Biochemist: The target is a carrier domain-containing protein from Streptomyces, possibly just one domain of it: MSTRHLAGDGSSNLEEIVLGVVAEVVRTDSVTPGDSFYDLGGTSLQAVRICTRLGPRLGTDISPDTLFESGDLAEFIQAIAAAWA

The starting binder is a nanobody, numbered sequentially along its chain: QVQLQESGGGLVQPGGSLRLSCSASGSGYRILLMGWYRQALGKQRELVANISSSGRTHYIDSVKGRFTISRDNAKNMVYLQMNSLKPEDTAVYFCNALGRSIYNPHLYSEYWGQGTQVTVSS

A model of the two together, with the target as the first chain:
Amino acid sequence: MSTRHLAGDGSSNLEEIVLGVVAEVVRTDSVTPGDSFYDLGGTSLQAVRICTRLGPRLGTDISPDTLFESGDLAEFIQAIAAAWA
Amino acid sequence: QVQLQESGGGLVQPGGSLRLSCSASGSGYRILLMGWYRQALGKQRELVANISSSGRTHYIDSVKGRFTISRDNAKNMVYLQMNSLKPEDTAVYFCNALGRSIYNPHLYSEYWGQGTQVTVSS
Repeated sequence: MSTRHLAGDGSSNLEEIVLGVVAEVVRTDSVTPGDSFYDLGGTSLQAVRICTRLGPRLGTDISPDTLFESGDLAEFIQAIAAAWA
Repeated sequence: QVQLQESGGGLVQPGGSLRLSCSASGSGYRILLMGWYRQALGKQRELVANISSSGRTHYIDSVKGRFTISRDNAKNMVYLQMNSLKPEDTAVYFCNALGRSIYNPHLYSEYWGQGTQVTVSS
């Protein structure tokens, strides 16, 4: 079984994709894995937009529940990665 | 469609407690996130707390340790237990929910209640 991975130097490609989409939707350039979506000012409709943009890029449906269940963006990224594996 | 109805507001002295309740009724949607916002006179509406369908909670800093959000998924209820109330907690409190259509899983709608007044005054 060949391994599908997002390996890259330092940060995963998945991490970069997710943080980039979050930054675009909430309109900030200072997003880190330790940030809470709600502390960034994220709304429930923005969570829907984030997941709608991520799905096609990652080839999978992502429910906003995944983001709502995450205490920070690191947990969100881990939840996405687990579903991808 | 979903309708939200709040109750439990009132007038209390500083240090007092209130419990807000919100019922969600309607059909055709699954409720994902529920929460409470508040709006003080002359200010913008702000998040107070929310709770996911599995019970994951988030609170703004000014209410941490004093307010507790909880939910009963079987009854489609959300509650806000407000303890150690302060005059700065005075506001209209609004119930909020995000619903996902059971007929079109790409369709989400946000719902709001009419609000319930909480006044903390000596």

What does the site look like?

Structural biologist: It is mostly helical, with the target's hydrophobic Y38, L45, V48, P64 and F68 alongside acidic D39, D65, E69 and E75. The binder's CDR1 lies against D65 and F68, CDR2 spans Y38 to E69 and E75, and CDR3 covers the patch around S44 and V48. Every structure and binding effect here is a computational prediction, not a measurement.

Biochemist: Does binding survive L32F/N50L/R100Q/Y108K intact?

Structural biologist: No, it is predicted to weaken sharply. In the starting binder, L32 rests on the target's D65 and F68, N50 on Y38, and Y108 on V48 and P64, while R100 only grazes S63. The mutant has no reliable pose, though lysine seems a poor substitute for a ring on a hydrophobic patch.

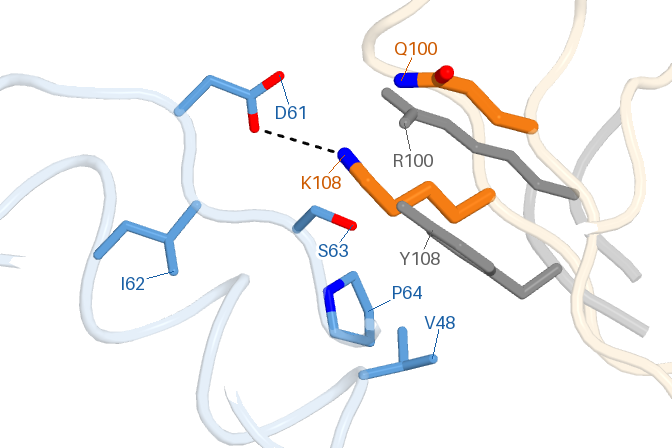
Y108K and R100Q near the target's V48, S63 and P64, with old side chains gray, new ones orange and target residues blue. Each close-up shows one of several predicted models, with close polar atoms joined by dashes; the description keeps to bonds found in a majority of the models.

Biochemist: Does S52G/S54T make this a better binder?

Structural biologist: No, a far worse one, by prediction. Both CDR2 serines hydrogen-bond to the target's E69, and S52 also touches F68. G52 makes no stable contact and T54 merely leans on E69, so this pair probably loses its hold on the glutamate.

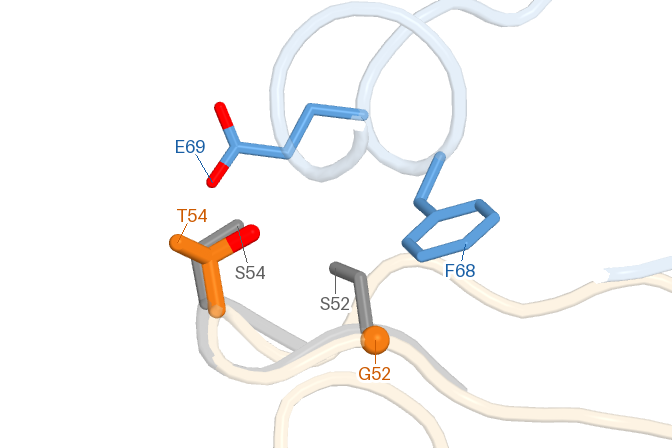
S52G and S54T beside the target's F68 and E69.

Biochemist: Explain what L98I/E110R does to binding.

Structural biologist: It greatly impairs predicted binding. In CDR3, L98 nestles against the target's S44, V48 and F68, while E110 hydrogen-bonds to S44 and touches L45. The mutant cannot be placed confidently; either the shifted branch or the reversed charge could be responsible.

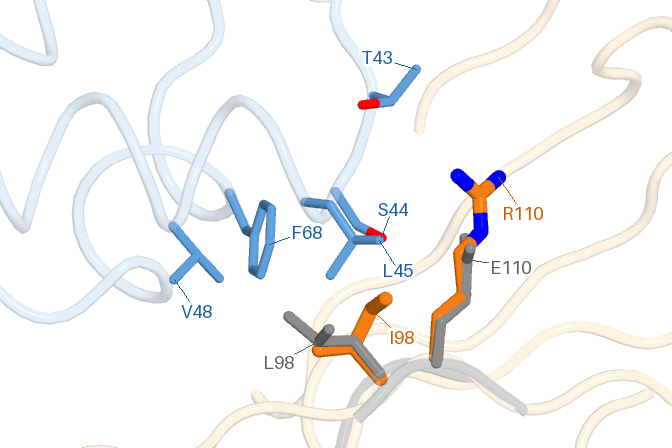
L98I and E110R, overlaid on the earlier pose, near the target's S44, L45, V48 and F68.

Biochemist: Does binding withstand L32F/S53N/S54D/Y108M?

Structural biologist: No, predicted binding falls steeply, leaving no dependable pose. S53 only brushes the target's D65 and E69, but S54D would put a negative charge where serine bonds to E69. The binder also loses its Y108 ring and gains bulk at 32.

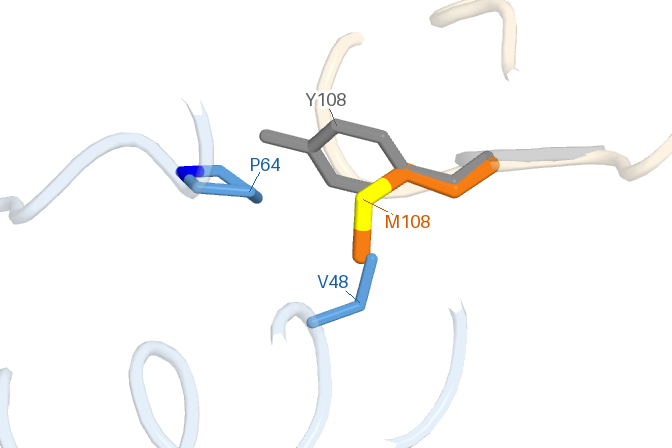
Y108M, overlaid on the earlier pose, beside the target's V48 and P64.

Biochemist: Does S54G/H58Y make a better binder?

Structural biologist: Yes, the prediction says it does, and this becomes the incumbent. In CDR2, H58 touches only the target's Y38; tyrosine keeps that contact and reaches D39, packing against it and forming a hydrogen bond. G54 retains the backbone bond to E69. The longer reach plausibly helps, although the two mutations are not separated.

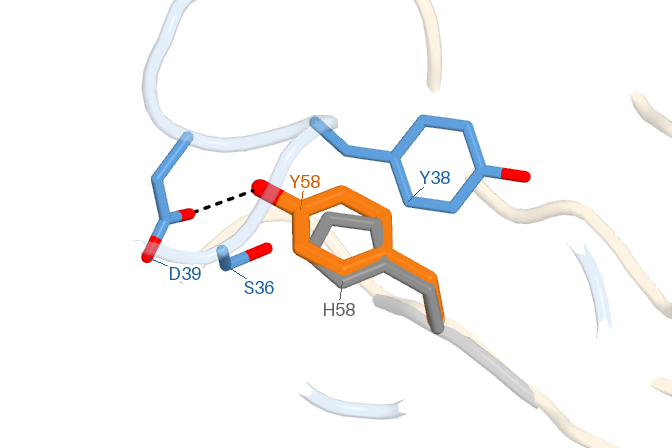
H58Y beside the target's Y38 and D39.

Biochemist: Explain the effect of R30H/Y58A.

Structural biologist: It badly impairs modelled binding. CDR1's R30 forms a salt bridge with the target's D65, which histidine does not replace. A58 still touches Y38 but loses D39. The binder's L32 also leaves F68, and new R56 contacts with S70 and G71 apparently cannot compensate.

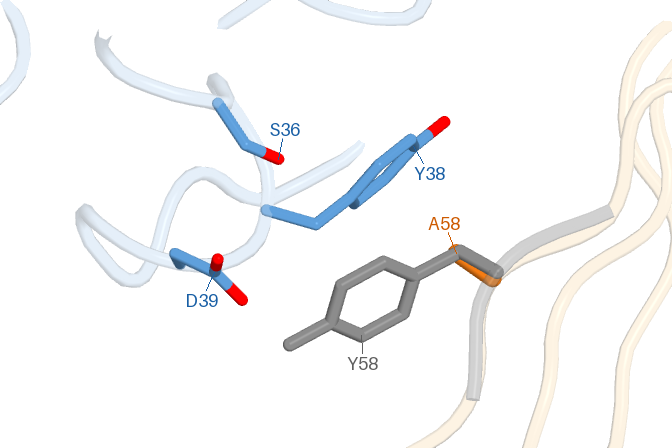
Y58A beside the target's Y38 and D39.

Biochemist: Does binding survive N50V/S53M/Y58N/E110L?

Structural biologist: No, it is expected to weaken greatly, and the pose is uncertain. Besides changing N50 against the target's Y38 and enlarging peripheral S53, this removes the tyrosine that reaches D39 and the glutamate that bonds to S44. Leucine's side chain cannot supply that bond.

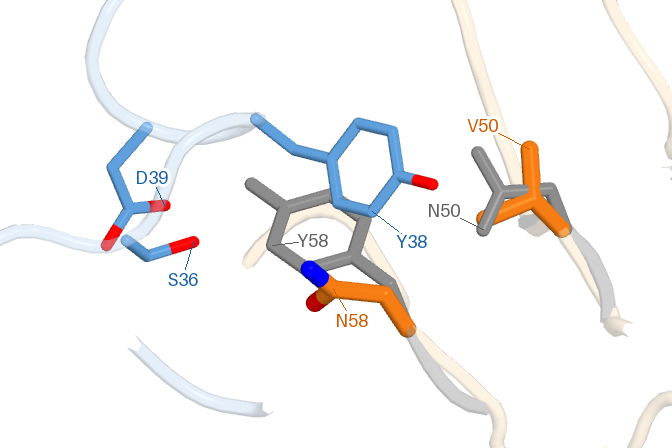
Y58N and N50V, overlaid on the earlier pose, near the target's Y38 and D39.

Biochemist: Is the binder better with G54S/Y58H/L107N/S109R?

Structural biologist: No, it is predicted to be worse. Restored S54 bonds to the target's E69, but H58 falls short of D39, and the binder's L32 and S52 slip off F68. CDR3 positions 107 and 109 make no lasting contact before or after, so the reversions are the likelier cause.

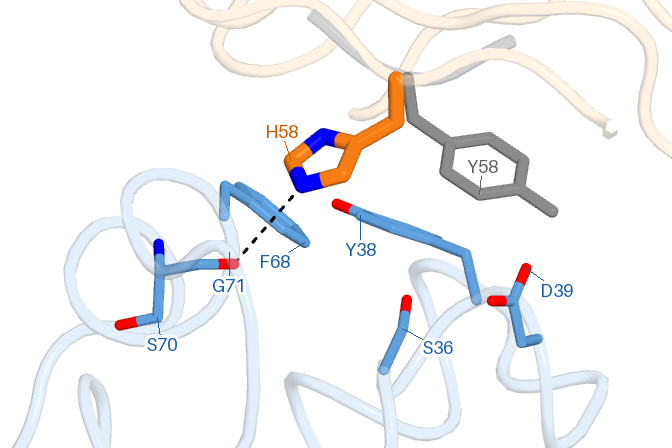
Y58H near the target's Y38, D39 and F68.

Biochemist: Explain what N50F/G55H/L98N/R100K does.

Structural biologist: It severely impairs computed binding, with no trustworthy pose. The binder's G55 and R100 hardly touch the target. More suspect are the bulky ring replacing N50 beside the target's Y38, and polar asparagine replacing L98 against hydrophobic V48 and F68.

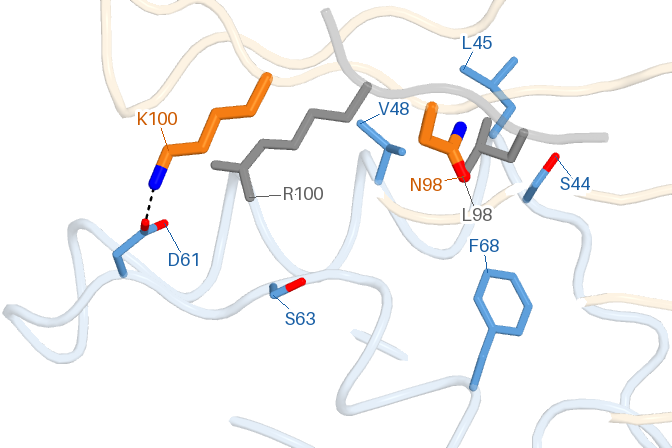
L98N and R100K near the target's V48, D61, S63 and F68.

Biochemist: Does binding come through G54H/R56N intact?

Structural biologist: No, the predicted loss is large. H54 still hydrogen-bonds to the target's E69, but N56 only rests against it, without arginine's bond to that backbone or salt bridge to E75. The binder's L32 and S52 lose F68, and N50 loses Y38, suggesting a wider loosening.

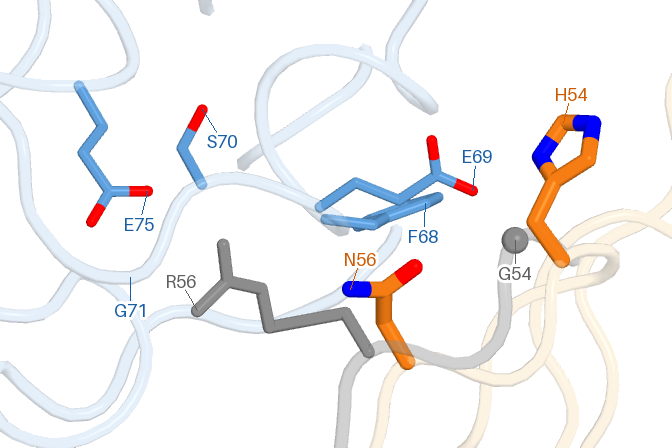
G54H and R56N near the target's F68, E69 and E75.

Biochemist: Does S52R/G54N improve the binder?

Structural biologist: No, it is predicted to be much worse, with no settled pose. Arginine might seem suited to the target's E69, but S52 sits right against F68 and E69, and G54 bonds through its backbone. There may be no room for larger side chains.

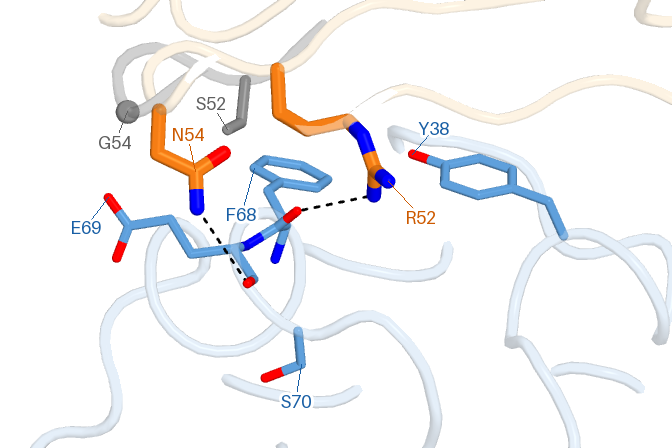
S52R and G54N near the target's F68 and E69.

Biochemist: Explain how S52Y/Y58H/Y108M/E110W affects binding.

Structural biologist: It impairs predicted binding heavily. Large rings replace the binder's partners for the target's E69 and S44, while the tyrosines against D39 and V48 disappear. Without a credible pose, the contacts cannot say which matters most.

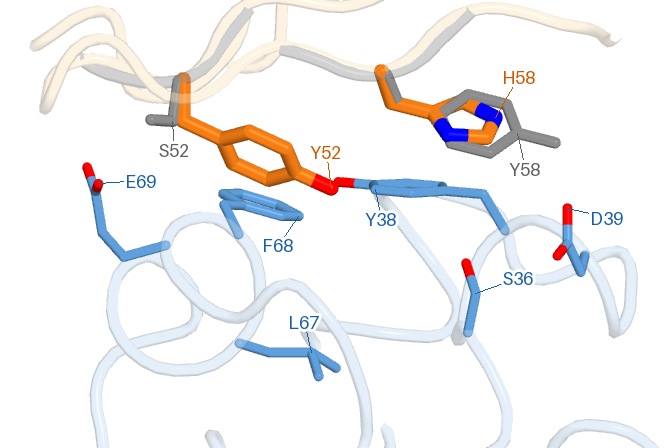
S52Y and Y58H, overlaid on the earlier pose, near the target's Y38, D39, F68 and E69.

Biochemist: Does binding survive L32F/Y58F?

Structural biologist: No, it weakens drastically in the prediction, and the pose is again unresolved. F58 lacks the hydroxyl for bonding to the target's D39, and F32 may crowd D65 and F68. Every variant carrying L32F fares badly, but it never appears alone.

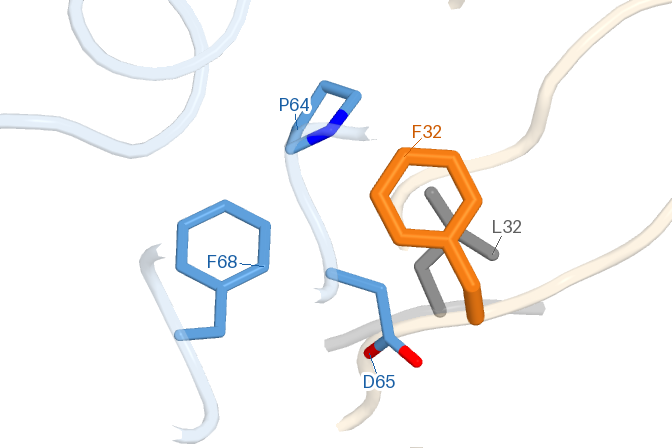
L32F beside the target's P64, D65 and F68.

Biochemist: Does L32Y/R56D make it a better binder?

Structural biologist: No, a far worse one, as modelled. Y32 touches the target's D65 but loses F68. D56 gives up the E75 salt bridge and sits close to E69, where like charges should repel. The binder's S52 gains packing on E69 and S53 a bond to D65, apparently too little to compensate.

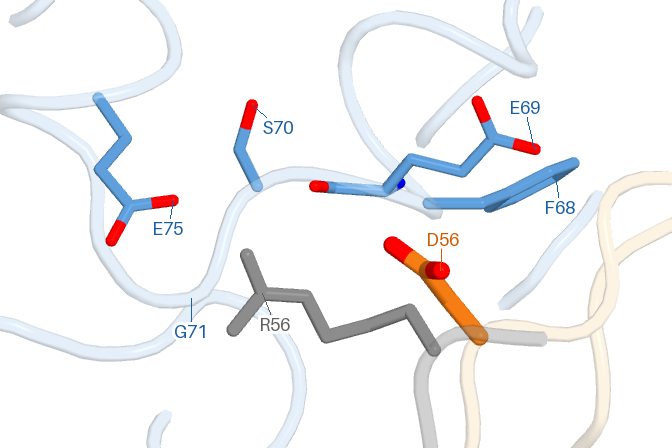
R56D near the target's E69 and E75.

Biochemist: Explain what I31F/L32N/S52A/R100Q does to binding.

Structural biologist: It enhances predicted binding and becomes the incumbent, retaining S54G/H58Y. N32 keeps leucine's contacts with the target's D65 and F68 and adds a hydrogen bond to D65, which suits a spot between an acid and a ring. A52 gives up serine's bond but packs against both F68 and E69, so that hydroxyl looks dispensable here. Neither F31 nor Q100 makes steady contact. No single mutation can claim the gain.

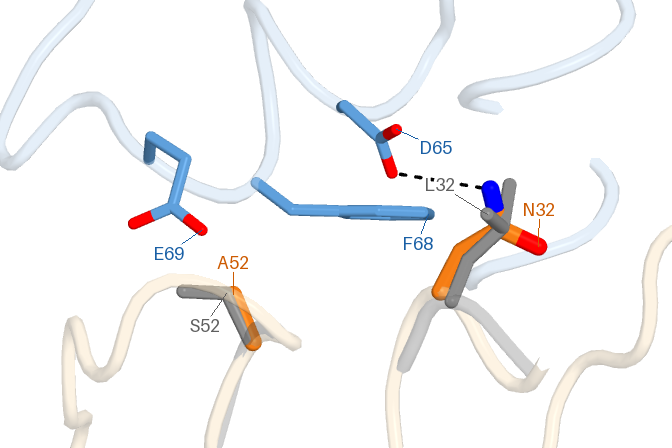
L32N and S52A beside the target's D65, F68 and E69.

Biochemist: Does binding survive N32S/R56L intact?

Structural biologist: Yes, predicted binding is about the same, so the incumbent stays. S32 keeps the bond to the target's D65 but loses the packing there and on F68. L56 trades arginine's hydrogen bonds and E75 salt bridge for packing along E69 and S70. The bridge therefore seems optional in this background, and its loss may not explain the earlier setbacks at 56.

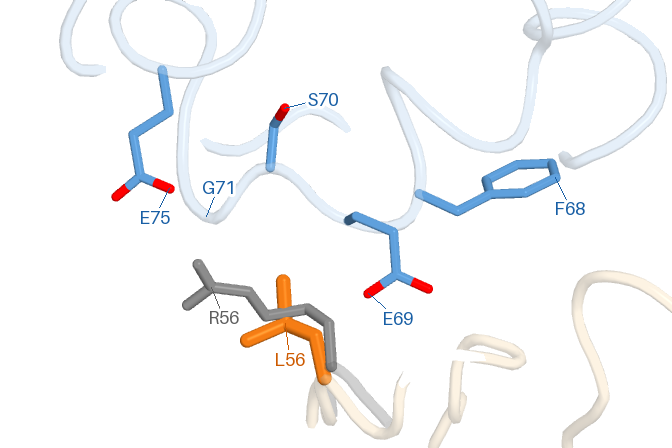
R56L near the target's E69, S70 and E75.

Biochemist: Which design comes out best overall?

Structural biologist: The one carrying I31F/L32N/S52A/S54G/H58Y/R100Q, which has a confidently modelled interface and is predicted to bind far better than the start: QVQLQESGGGLVQPGGSLRLSCSASGSGYRFNLMGWYRQALGKQRELVANIASGGRTYYIDSVKGRFTISRDNAKNMVYLQMNSLKPEDTAVYFCNALGQSIYNPHLYSEYWGQGTQVTVSS

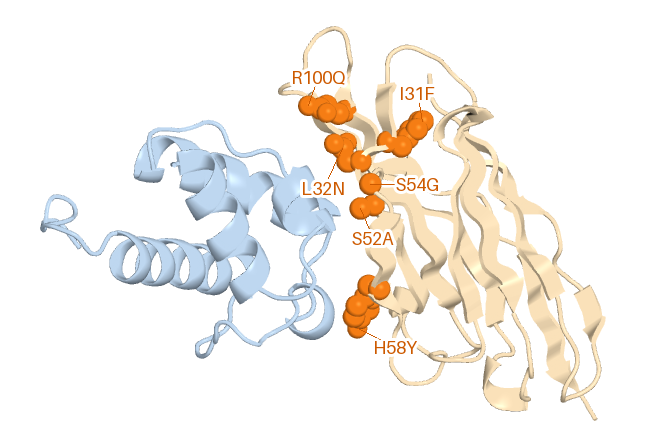
The final complex, with the target pale blue, the binder pale orange and side chains that differ from the start as orange spheres.

Biochemist: What does this target want from a binder?

Structural biologist: The predictions favor hydrophobic cover for its nonpolar surface: the binder's L33 and framework L47 on the target's Y38, L33 and L98 on F68, and L98 and Y108 on V48. Around that, they favor polar partners: R30 and a compact hydrogen-bonding residue at 32 for D65, tyrosine at 58 for D39, and E110 for S44. Beside E69, they favor alanine at 52, glycine at 54, and arginine at 56, with leucine tolerated there alongside S32.

They disfavor rings at 32, bulk at 52 or 54, acidic residues facing E69, and losing the tyrosine at 58. Since every round combines mutations, these preferences for individual positions remain inferences.